Mutating a minibinder against a Panacea domain protein

Target, an antitoxin SocA-like Panacea domain-containing protein: MAYSALAVANAFIERAKEGKLAGLTPMKLQKLLFYTQSWHLRERELPLMDDHFARWQYGPVIPSLYHELKSYGSRPVTSLLSNLKPDVEDIVFVTPRIPESDTYAHRLIDRIINKYGKWSGTQLSNLSHEEGTAWALRGADGSAIDWKEMAQLIHPKSRNRE

Starting minibinder: MTELEKVELLIIELFKVIGEEGDAEYVEYEPGIVKFHPKKMSKKTRKVLYKIAEKVLKFDAEDKFKANELLEKHYKAFKAQ

In silico complex, binder last:
Amino acid sequence: MAYSALAVANAFIERAKEGKLAGLTPMKLQKLLFYTQSWHLRERELPLMDDHFARWQYGPVIPSLYHELKSYGSRPVTSLLSNLKPDVEDIVFVTPRIPESDTYAHRLIDRIINKYGKWSGTQLSNLSHEEGTAWALRGADGSAIDWKEMAQLIHPKSRNRE
Amino acid sequence: MTELEKVELLIIELFKVIGEEGDAEYVEYEPGIVKFHPKKMSKKTRKVLYKIAEKVLKFDAEDKFKANELLEKHYKAFKAQ
């Protein structure tokens, strides 16, 4: 089942608070979420997150999360993120998390940190722009990046031996 | 007074009213999640809850987290009594 983007973001933020991930700016967070979703789509053929990534100037971005994080500017994200779900029947105040029992999701996040976590947000943005990547198929046209493209075109073929 | 401080005062009032109205059974709690069933609650409790929700909906995700921390804190204090 897909999680909210906030649940996956909180998994990265928790690791940053534990000292396992440095420089977790909004830009870096967005790129790590993009690669988490991309590798999840490739490995499991289903999304980890229920949000879409749009082709923005500095790479793939979840637009709703961007708006939630605007006040950070370029500062590291230092707090967990919450949502309020009002509806006719229920009002739910939630700080969403990936349950500890989902060991696959948590191991994936740790693999993403191992692979990308030393890169700056700018470096990850540049990585996402490389020719042959999902973002690069249409460039900065604001369109949603298709899941099949995300799974198939994570990195150019020159990087596939890594 | 900041908007977050205003929300905390409303949360304190919320649990006072919940106790007075006997609405505690319509609050569900897990770490990180507080769920309310407003249609089952008294009108007095709903009024305070909706004021909180209206303010918190305007917060960004970080301030929503701070509000949720305050909500959990006061829920736990209420249950410990």
């Amino acid at each position: 089942m897909a999680y909210s983007a906030l649940a996956v973001a909180n998994a990265f933020i928790e690791r940053a608070k534990e000292g396992k991930l440095a420089g977790l700016t909004p830009m870096k967070l967005q790129k790590l979420l993009f690669y988490t979703q991309s590798w999840h789509l490739r490995e499991r053929e289903l999304p980890l997150m229920d949000d879409h990534f749009a082709r923005w100037q500095y790479g793939p971005v979840i637009p709703s999360l961007y708006h939630e994080l605007k006040s950070y500017g370029s500062r590291p994200v230092t707090s967990l993120l919450s949502n309020l779900k009002p509806d006719v029947e229920d009002i739910v105040f939630v700080t969403p998390r990936i349950p500890e029992s989902d060991t696959y999701a948590h191991r994936l996040i740790d693999r993403i940190i191992n692979k990308y976590g030393k890169w700056s947000g700018t470096q990850l943005s540049n990585l996402s722009h490389e020719e042959g990547t999902a973002w690069a198929l249409r460039g900065a046209d604001g369109s949603a990046i298709d899941w099949k493209e995300m799974a198939q075109l994570i990195h150019p073929k020159s990087r596939n031996r890594e | 007074m900041t908007e977050l401080e205003k929300v905390e005062l409303l949360i304190i009032e919320l649990f006072k009213v919940i106790g007075e109205e006997g609405d505690a059974e319509y609050v569900e709690y897990e770490p990180g999640i507080v769920k309310f069933h407003p249609k089952k609650m008294s009108k007095k409790t709903r009024k305070v809850l909706y004021k909180i929700a209206e303010k918190v909906l305007k917060f960004d995700a970080e301030d929503k987290f701070k509000a949720n921390e305050l909500l959990e804190k006061h829920y736990k204090a209420f249950k410990a009594q």

The site centres on a target strand, D90 to V94, which pairs with the binder's second strand. Binder helices 2 and 3 cover target I91 and F93, and helix 3 also reaches target E68, Y72 and the loop from S79 to S82. Residues are the binder's unless marked as the target's.

All structures and binding outcomes here are computed, not measured. Each mutant is made from, and compared with, the best design so far.

Problem: Is binding predicted to be tighter or looser after D60N+A61R?

Solution: Looser. Loop residue D60 hydrogen-bonds to target S71, which asparagine hardly reaches. Nearby in helix 3, R61 gains a salt bridge to target E68 and hydrogen bonds to target S82 and N83, apparently without enough benefit. The starting design stays.

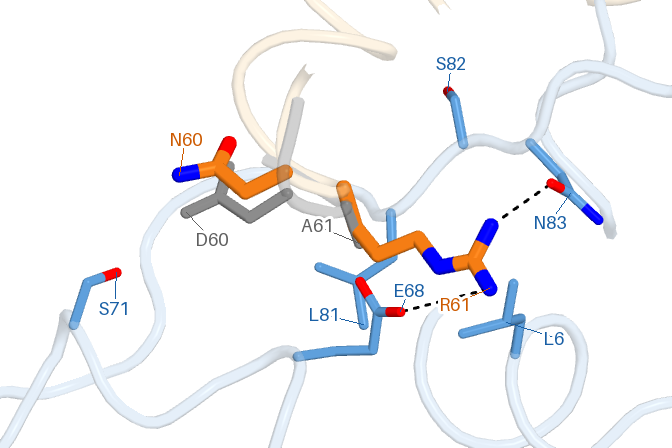
D60N+A61R near target E68, S71, S82 and N83, with old side chains gray, new ones orange and target residues blue. Throughout, dashed lines are the polar contacts of just the one model drawn; the text counts only contacts that most of the models share.

Problem: Suppose F36Y+D60A were present. Would predicted binding be poorer?

Solution: Yes, far poorer, and no reliable complex emerges. Strand residue F36 lies against target F93, a greasy setting that may not suit tyrosine's hydroxyl, and alanine cannot make D60's hydrogen bond. Either could be responsible, and both are dropped.

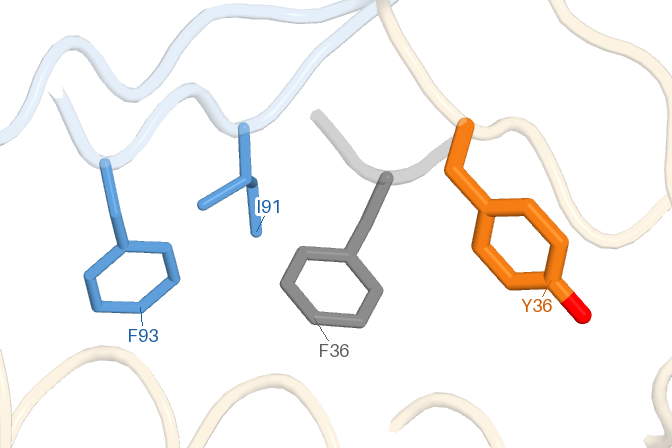
F36Y, overlaid on the earlier design's pose, beside target I91 and F93.

Problem: With V34L+F65H, would the modelled binder hold the target more firmly?

Solution: Yes, more firmly. L34 keeps the strand's backbone hydrogen bond to target F93. In helix 3, F65 rests on target S79, L80 and T95, whereas histidine keeps the L80 contact and hydrogen-bonds to that residue's backbone and to target S82. A polar ring plausibly suits this loop, though L34 may contribute too. Both mutations carry forward.

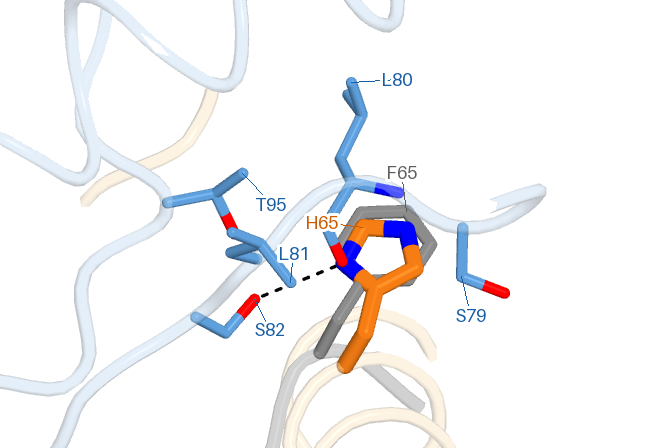
F65H beside target S79, L80, S82 and T95.

Problem: Is it correct that K35P+A61L outperforms the best design so far in predicted binding?

Solution: Incorrect; it falls far short. Proline removes K35's salt bridge to target D90 and is generally awkward within a strand. L61 extends alanine's contact with target E68 to target L6 and L81, but may crowd the helix. Neither is kept.

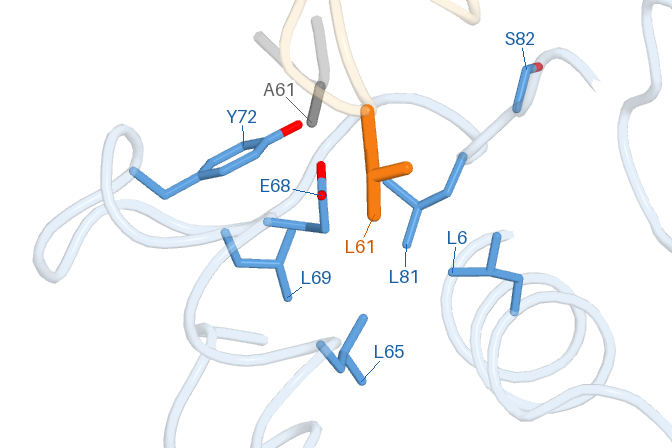
A61L among target L6, E68 and L81.

Problem: Does P38N+E62Y tighten or loosen predicted binding?

Solution: It loosens it. In the loop after the strand, N38 keeps proline's contacts with target D90 and I91 and adds backbone bonds along target V88 to I91. In helix 3, Y62 still touches target Y72 but lacks E62's salt bridge to target R75, which may outweigh those gains. The pair is dropped.

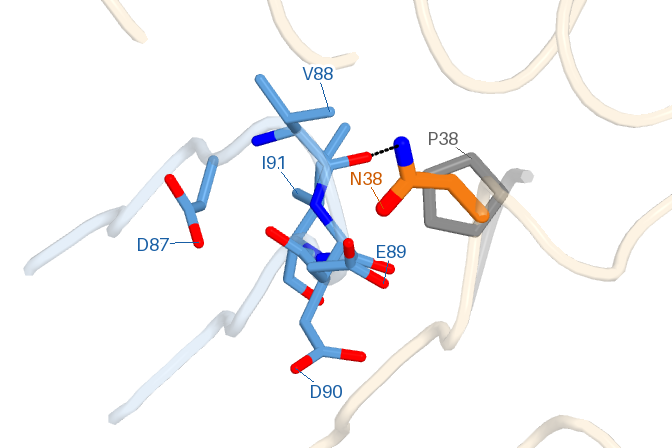
P38N beside target V88, E89, D90 and I91.

Problem: Suppose the binder carried K64R+L71S. Would we expect poorer binding?

Solution: Yes, poorer. Both positions lie in helix 3. R64 preserves lysine's salt bridge to target E68 and adds contact with target S82 and N83. Serine, however, scarcely reaches target F93, which L71 covers, so lost hydrophobic packing is the likelier cause. Neither carries forward.

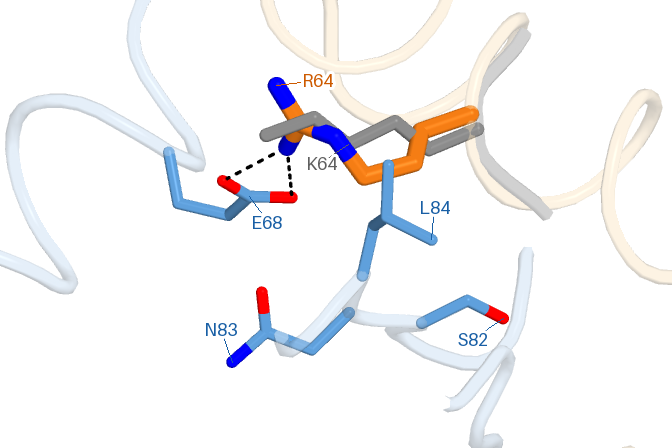
K64R near target E68, S82 and N83.

Problem: Had A61P+H65E been introduced, would the predicted hold be firmer?

Solution: No, far weaker. P61 only grazes target E68, and neighbouring E62 loses its contacts with target Y72 and R75, suggesting a disturbed start to helix 3. E65 keeps histidine's bond to the target L80 backbone but loses the one to target S82. Both are discarded.

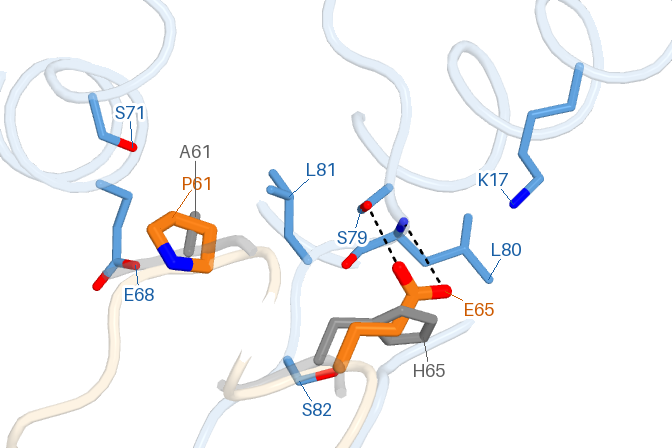
A61P+H65E near target E68, L80 and S82.

Problem: Is it correct to expect I33E+L71G to outperform the best design so far?

Solution: Incorrect; predicted binding is much worse. On the strand, I33 only brushes target V92 to V94, and glutamate puts a charge against the nonpolar target V92. G71 gives up leucine's contact with target F93 and may also weaken helix 3. Neither is kept.

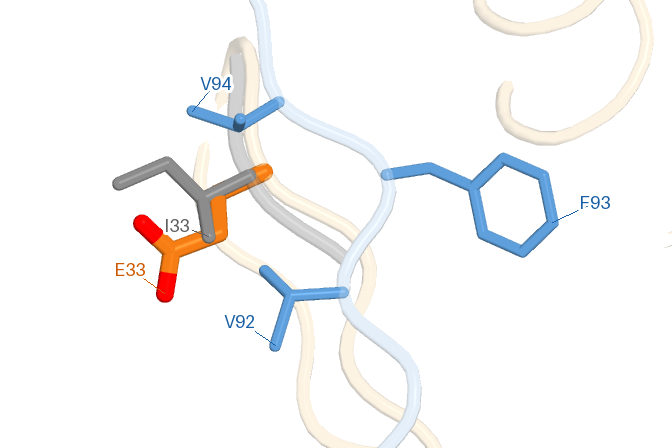
I33E beside target V92, F93 and V94.

Problem: Is modelled binding tighter or looser with E62Q+N68Q?

Solution: Looser. Q62 hydrogen-bonds to target S71 and Y72 but cannot form the salt bridge to target R75. In helix 3, Q68 keeps asparagine's bond to the target V94 backbone and adds others to target S82, F93 and T95. As with E62Y, the lost charge may matter more than the new bonds. Both are dropped.

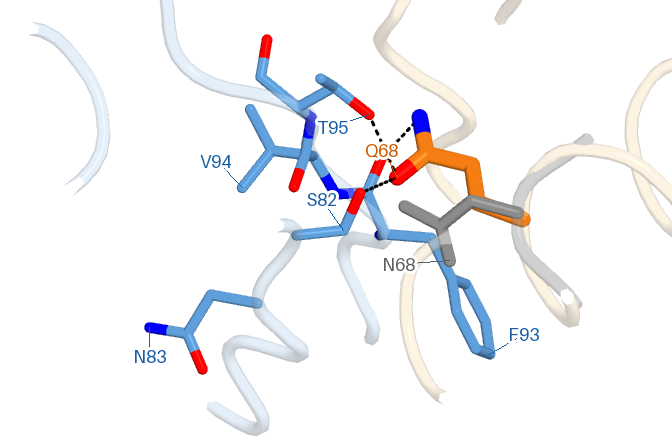
N68Q near target S82, F93, V94 and T95.

Problem: Suppose A61E+E62K were present. Would the binder be predicted to do worse?

Solution: Yes, far worse, with no dependable placement on the target. Repulsion is a reasonable guess: glutamate replaces an alanine touching target E68, and lysine replaces the acidic partner of target R75. The pair is discarded.

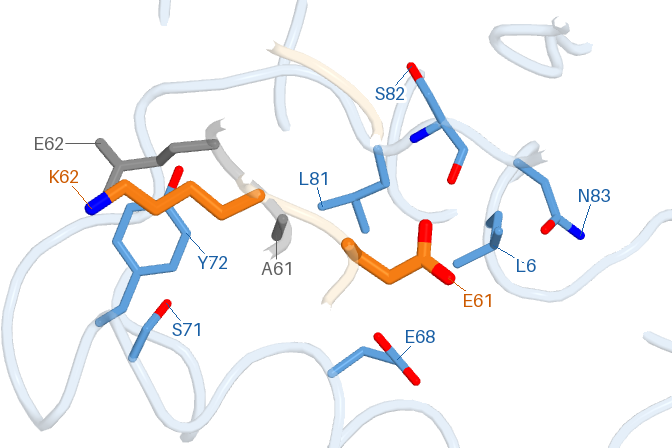
A61E+E62K near target E68, S71 and Y72.

Problem: Given I52V+A61H, would the modelled binder grip more firmly?

Solution: No, much less firmly. In helix 2, shortening I52 to valine nearly removes its contact with target F93. H61 reaches beyond alanine to target L6, L81 and the S82 backbone, but E62's salt bridge disappears. Thinner packing and crowding could both contribute, and neither mutation stays.

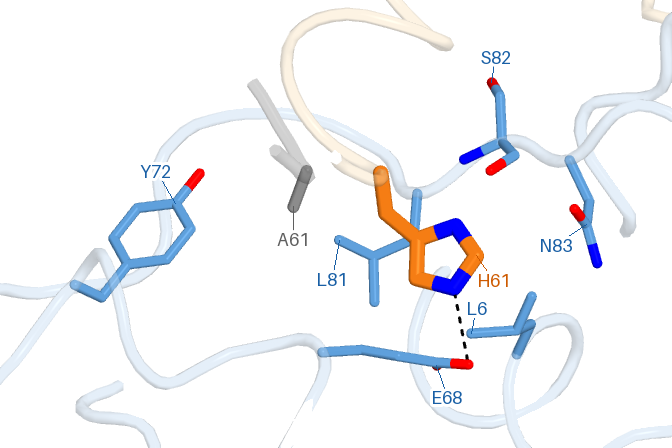
A61H among target L6, E68, L81 and S82.

Problem: Is it correct that F36Y+D60S beats the best design so far in predicted binding?

Solution: Incorrect; it does far worse. Y36 keeps phenylalanine's backbone bond to target I91 and its packing with target F93, so its contacts reveal no fault. S60 loses aspartate's contact with target S71, and E62's salt bridge goes too. Both F36Y mutants also replace D60, so the effects cannot be separated. The pair is dropped.

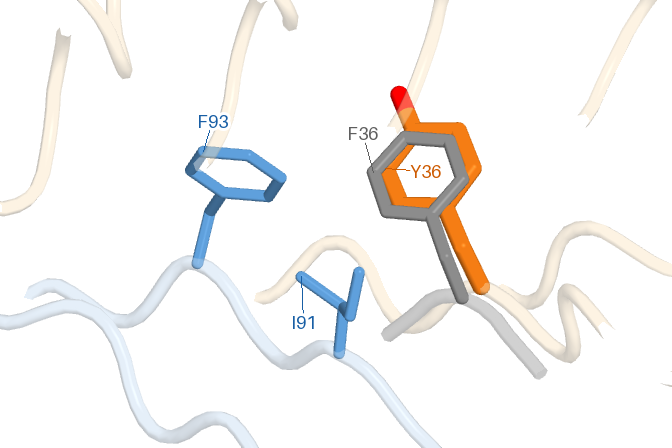
F36Y beside target I91 and F93.

Problem: Should we expect tighter or looser binding after P38V+Q81R?

Solution: Tighter. V38 keeps proline's packing with target D90 and I91, and both it and K39 now form backbone hydrogen bonds with target E89. Freed of proline, the loop seems to extend the strand pairing, as it also does with N38. Terminal residue 81 has no lasting target contact before or after, though an indirect effect is possible. Both mutations carry forward.

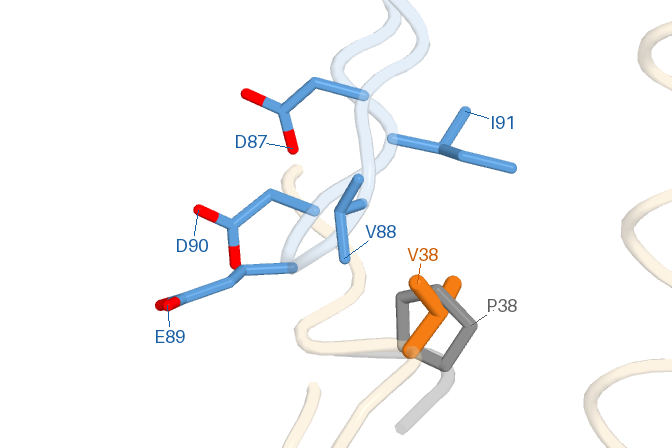
P38V beside target E89, D90 and I91.

Problem: Suppose D60H+A61Y were added. Would predicted binding suffer?

Solution: Yes, greatly. H60 trades aspartate's contact with target S71 for a hydrogen bond to target E68. Y61 spreads from target E68 onto target L6, L65 and L81, while E62 and K64 both lose their salt bridges. The two rings may displace helix 3, and neither is kept.

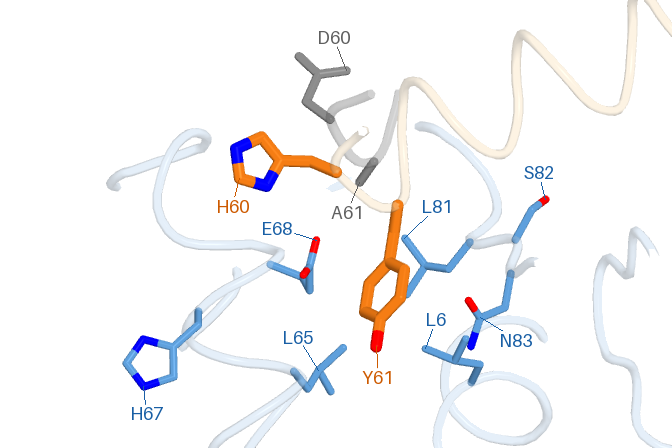
D60H+A61Y near target L6, L65, E68 and L81.

Problem: Had the binder carried F36L+K39E, would its predicted hold be firmer?

Solution: No, about as firm as before. L36 keeps phenylalanine's backbone bond to target I91 and its packing with target F93, so a ring seems unnecessary. Loop residue 39 keeps its backbone bond to target E89 despite the reversed charge. The best design so far stays.

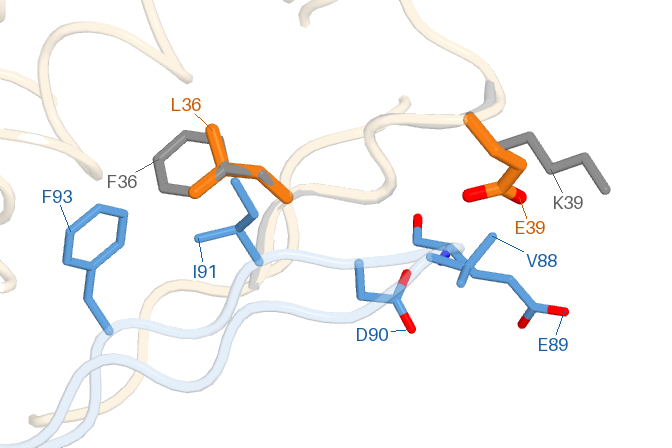
F36L+K39E near target E89, I91 and F93.

The best design overall carries V34L+P38V+F65H+Q81R. It is predicted to bind far better than the starting design, with a confidently modelled interface.

Final minibinder: MTELEKVELLIIELFKVIGEEGDAEYVEYEPGILKFHVKKMSKKTRKVLYKIAEKVLKFDAEDKHKANELLEKHYKAFKAR

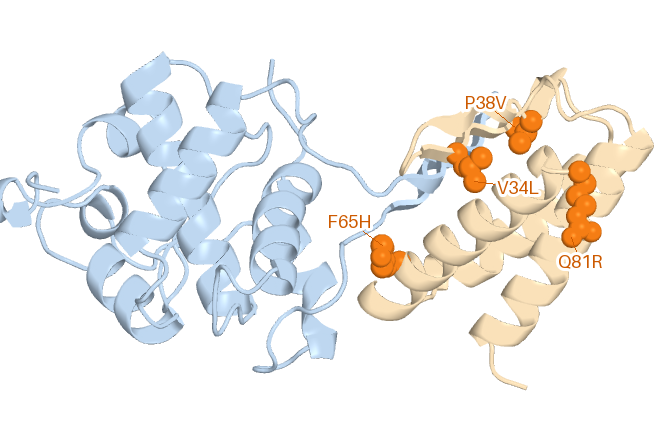
The whole final complex, with the target pale blue, the binder pale orange and side chains that differ from the start as orange spheres.

What does this target want? Because the mutations come in pairs, lessons about single positions are inferences. The predictions favor a strand whose backbone pairs with target E89 to T95, using binder positions 32, 34, 36, 38 and 39. Valine suits 38, K35 supplies a salt bridge to target D90, and phenylalanine or leucine serves at 36. They also favor ample hydrophobic side chains, including L49, I52 and L71, over target I91 and F93.

Around helix 3, the predictions favor aspartate at 60 by target S71, a small alanine at 61, glutamate at 62 for target R75 and a positive charge at 64 for target E68. Histidine at 65 and asparagine at 68 provide hydrogen bonds to the target's loop and strand.

They disfavor mutants that enlarge 61, replace D60, remove E62's negative charge, shrink 52 or 71, or put proline at 35 or 61. Extra contacts alone are a poor guide, since several mutants gain them and are still predicted to bind less well.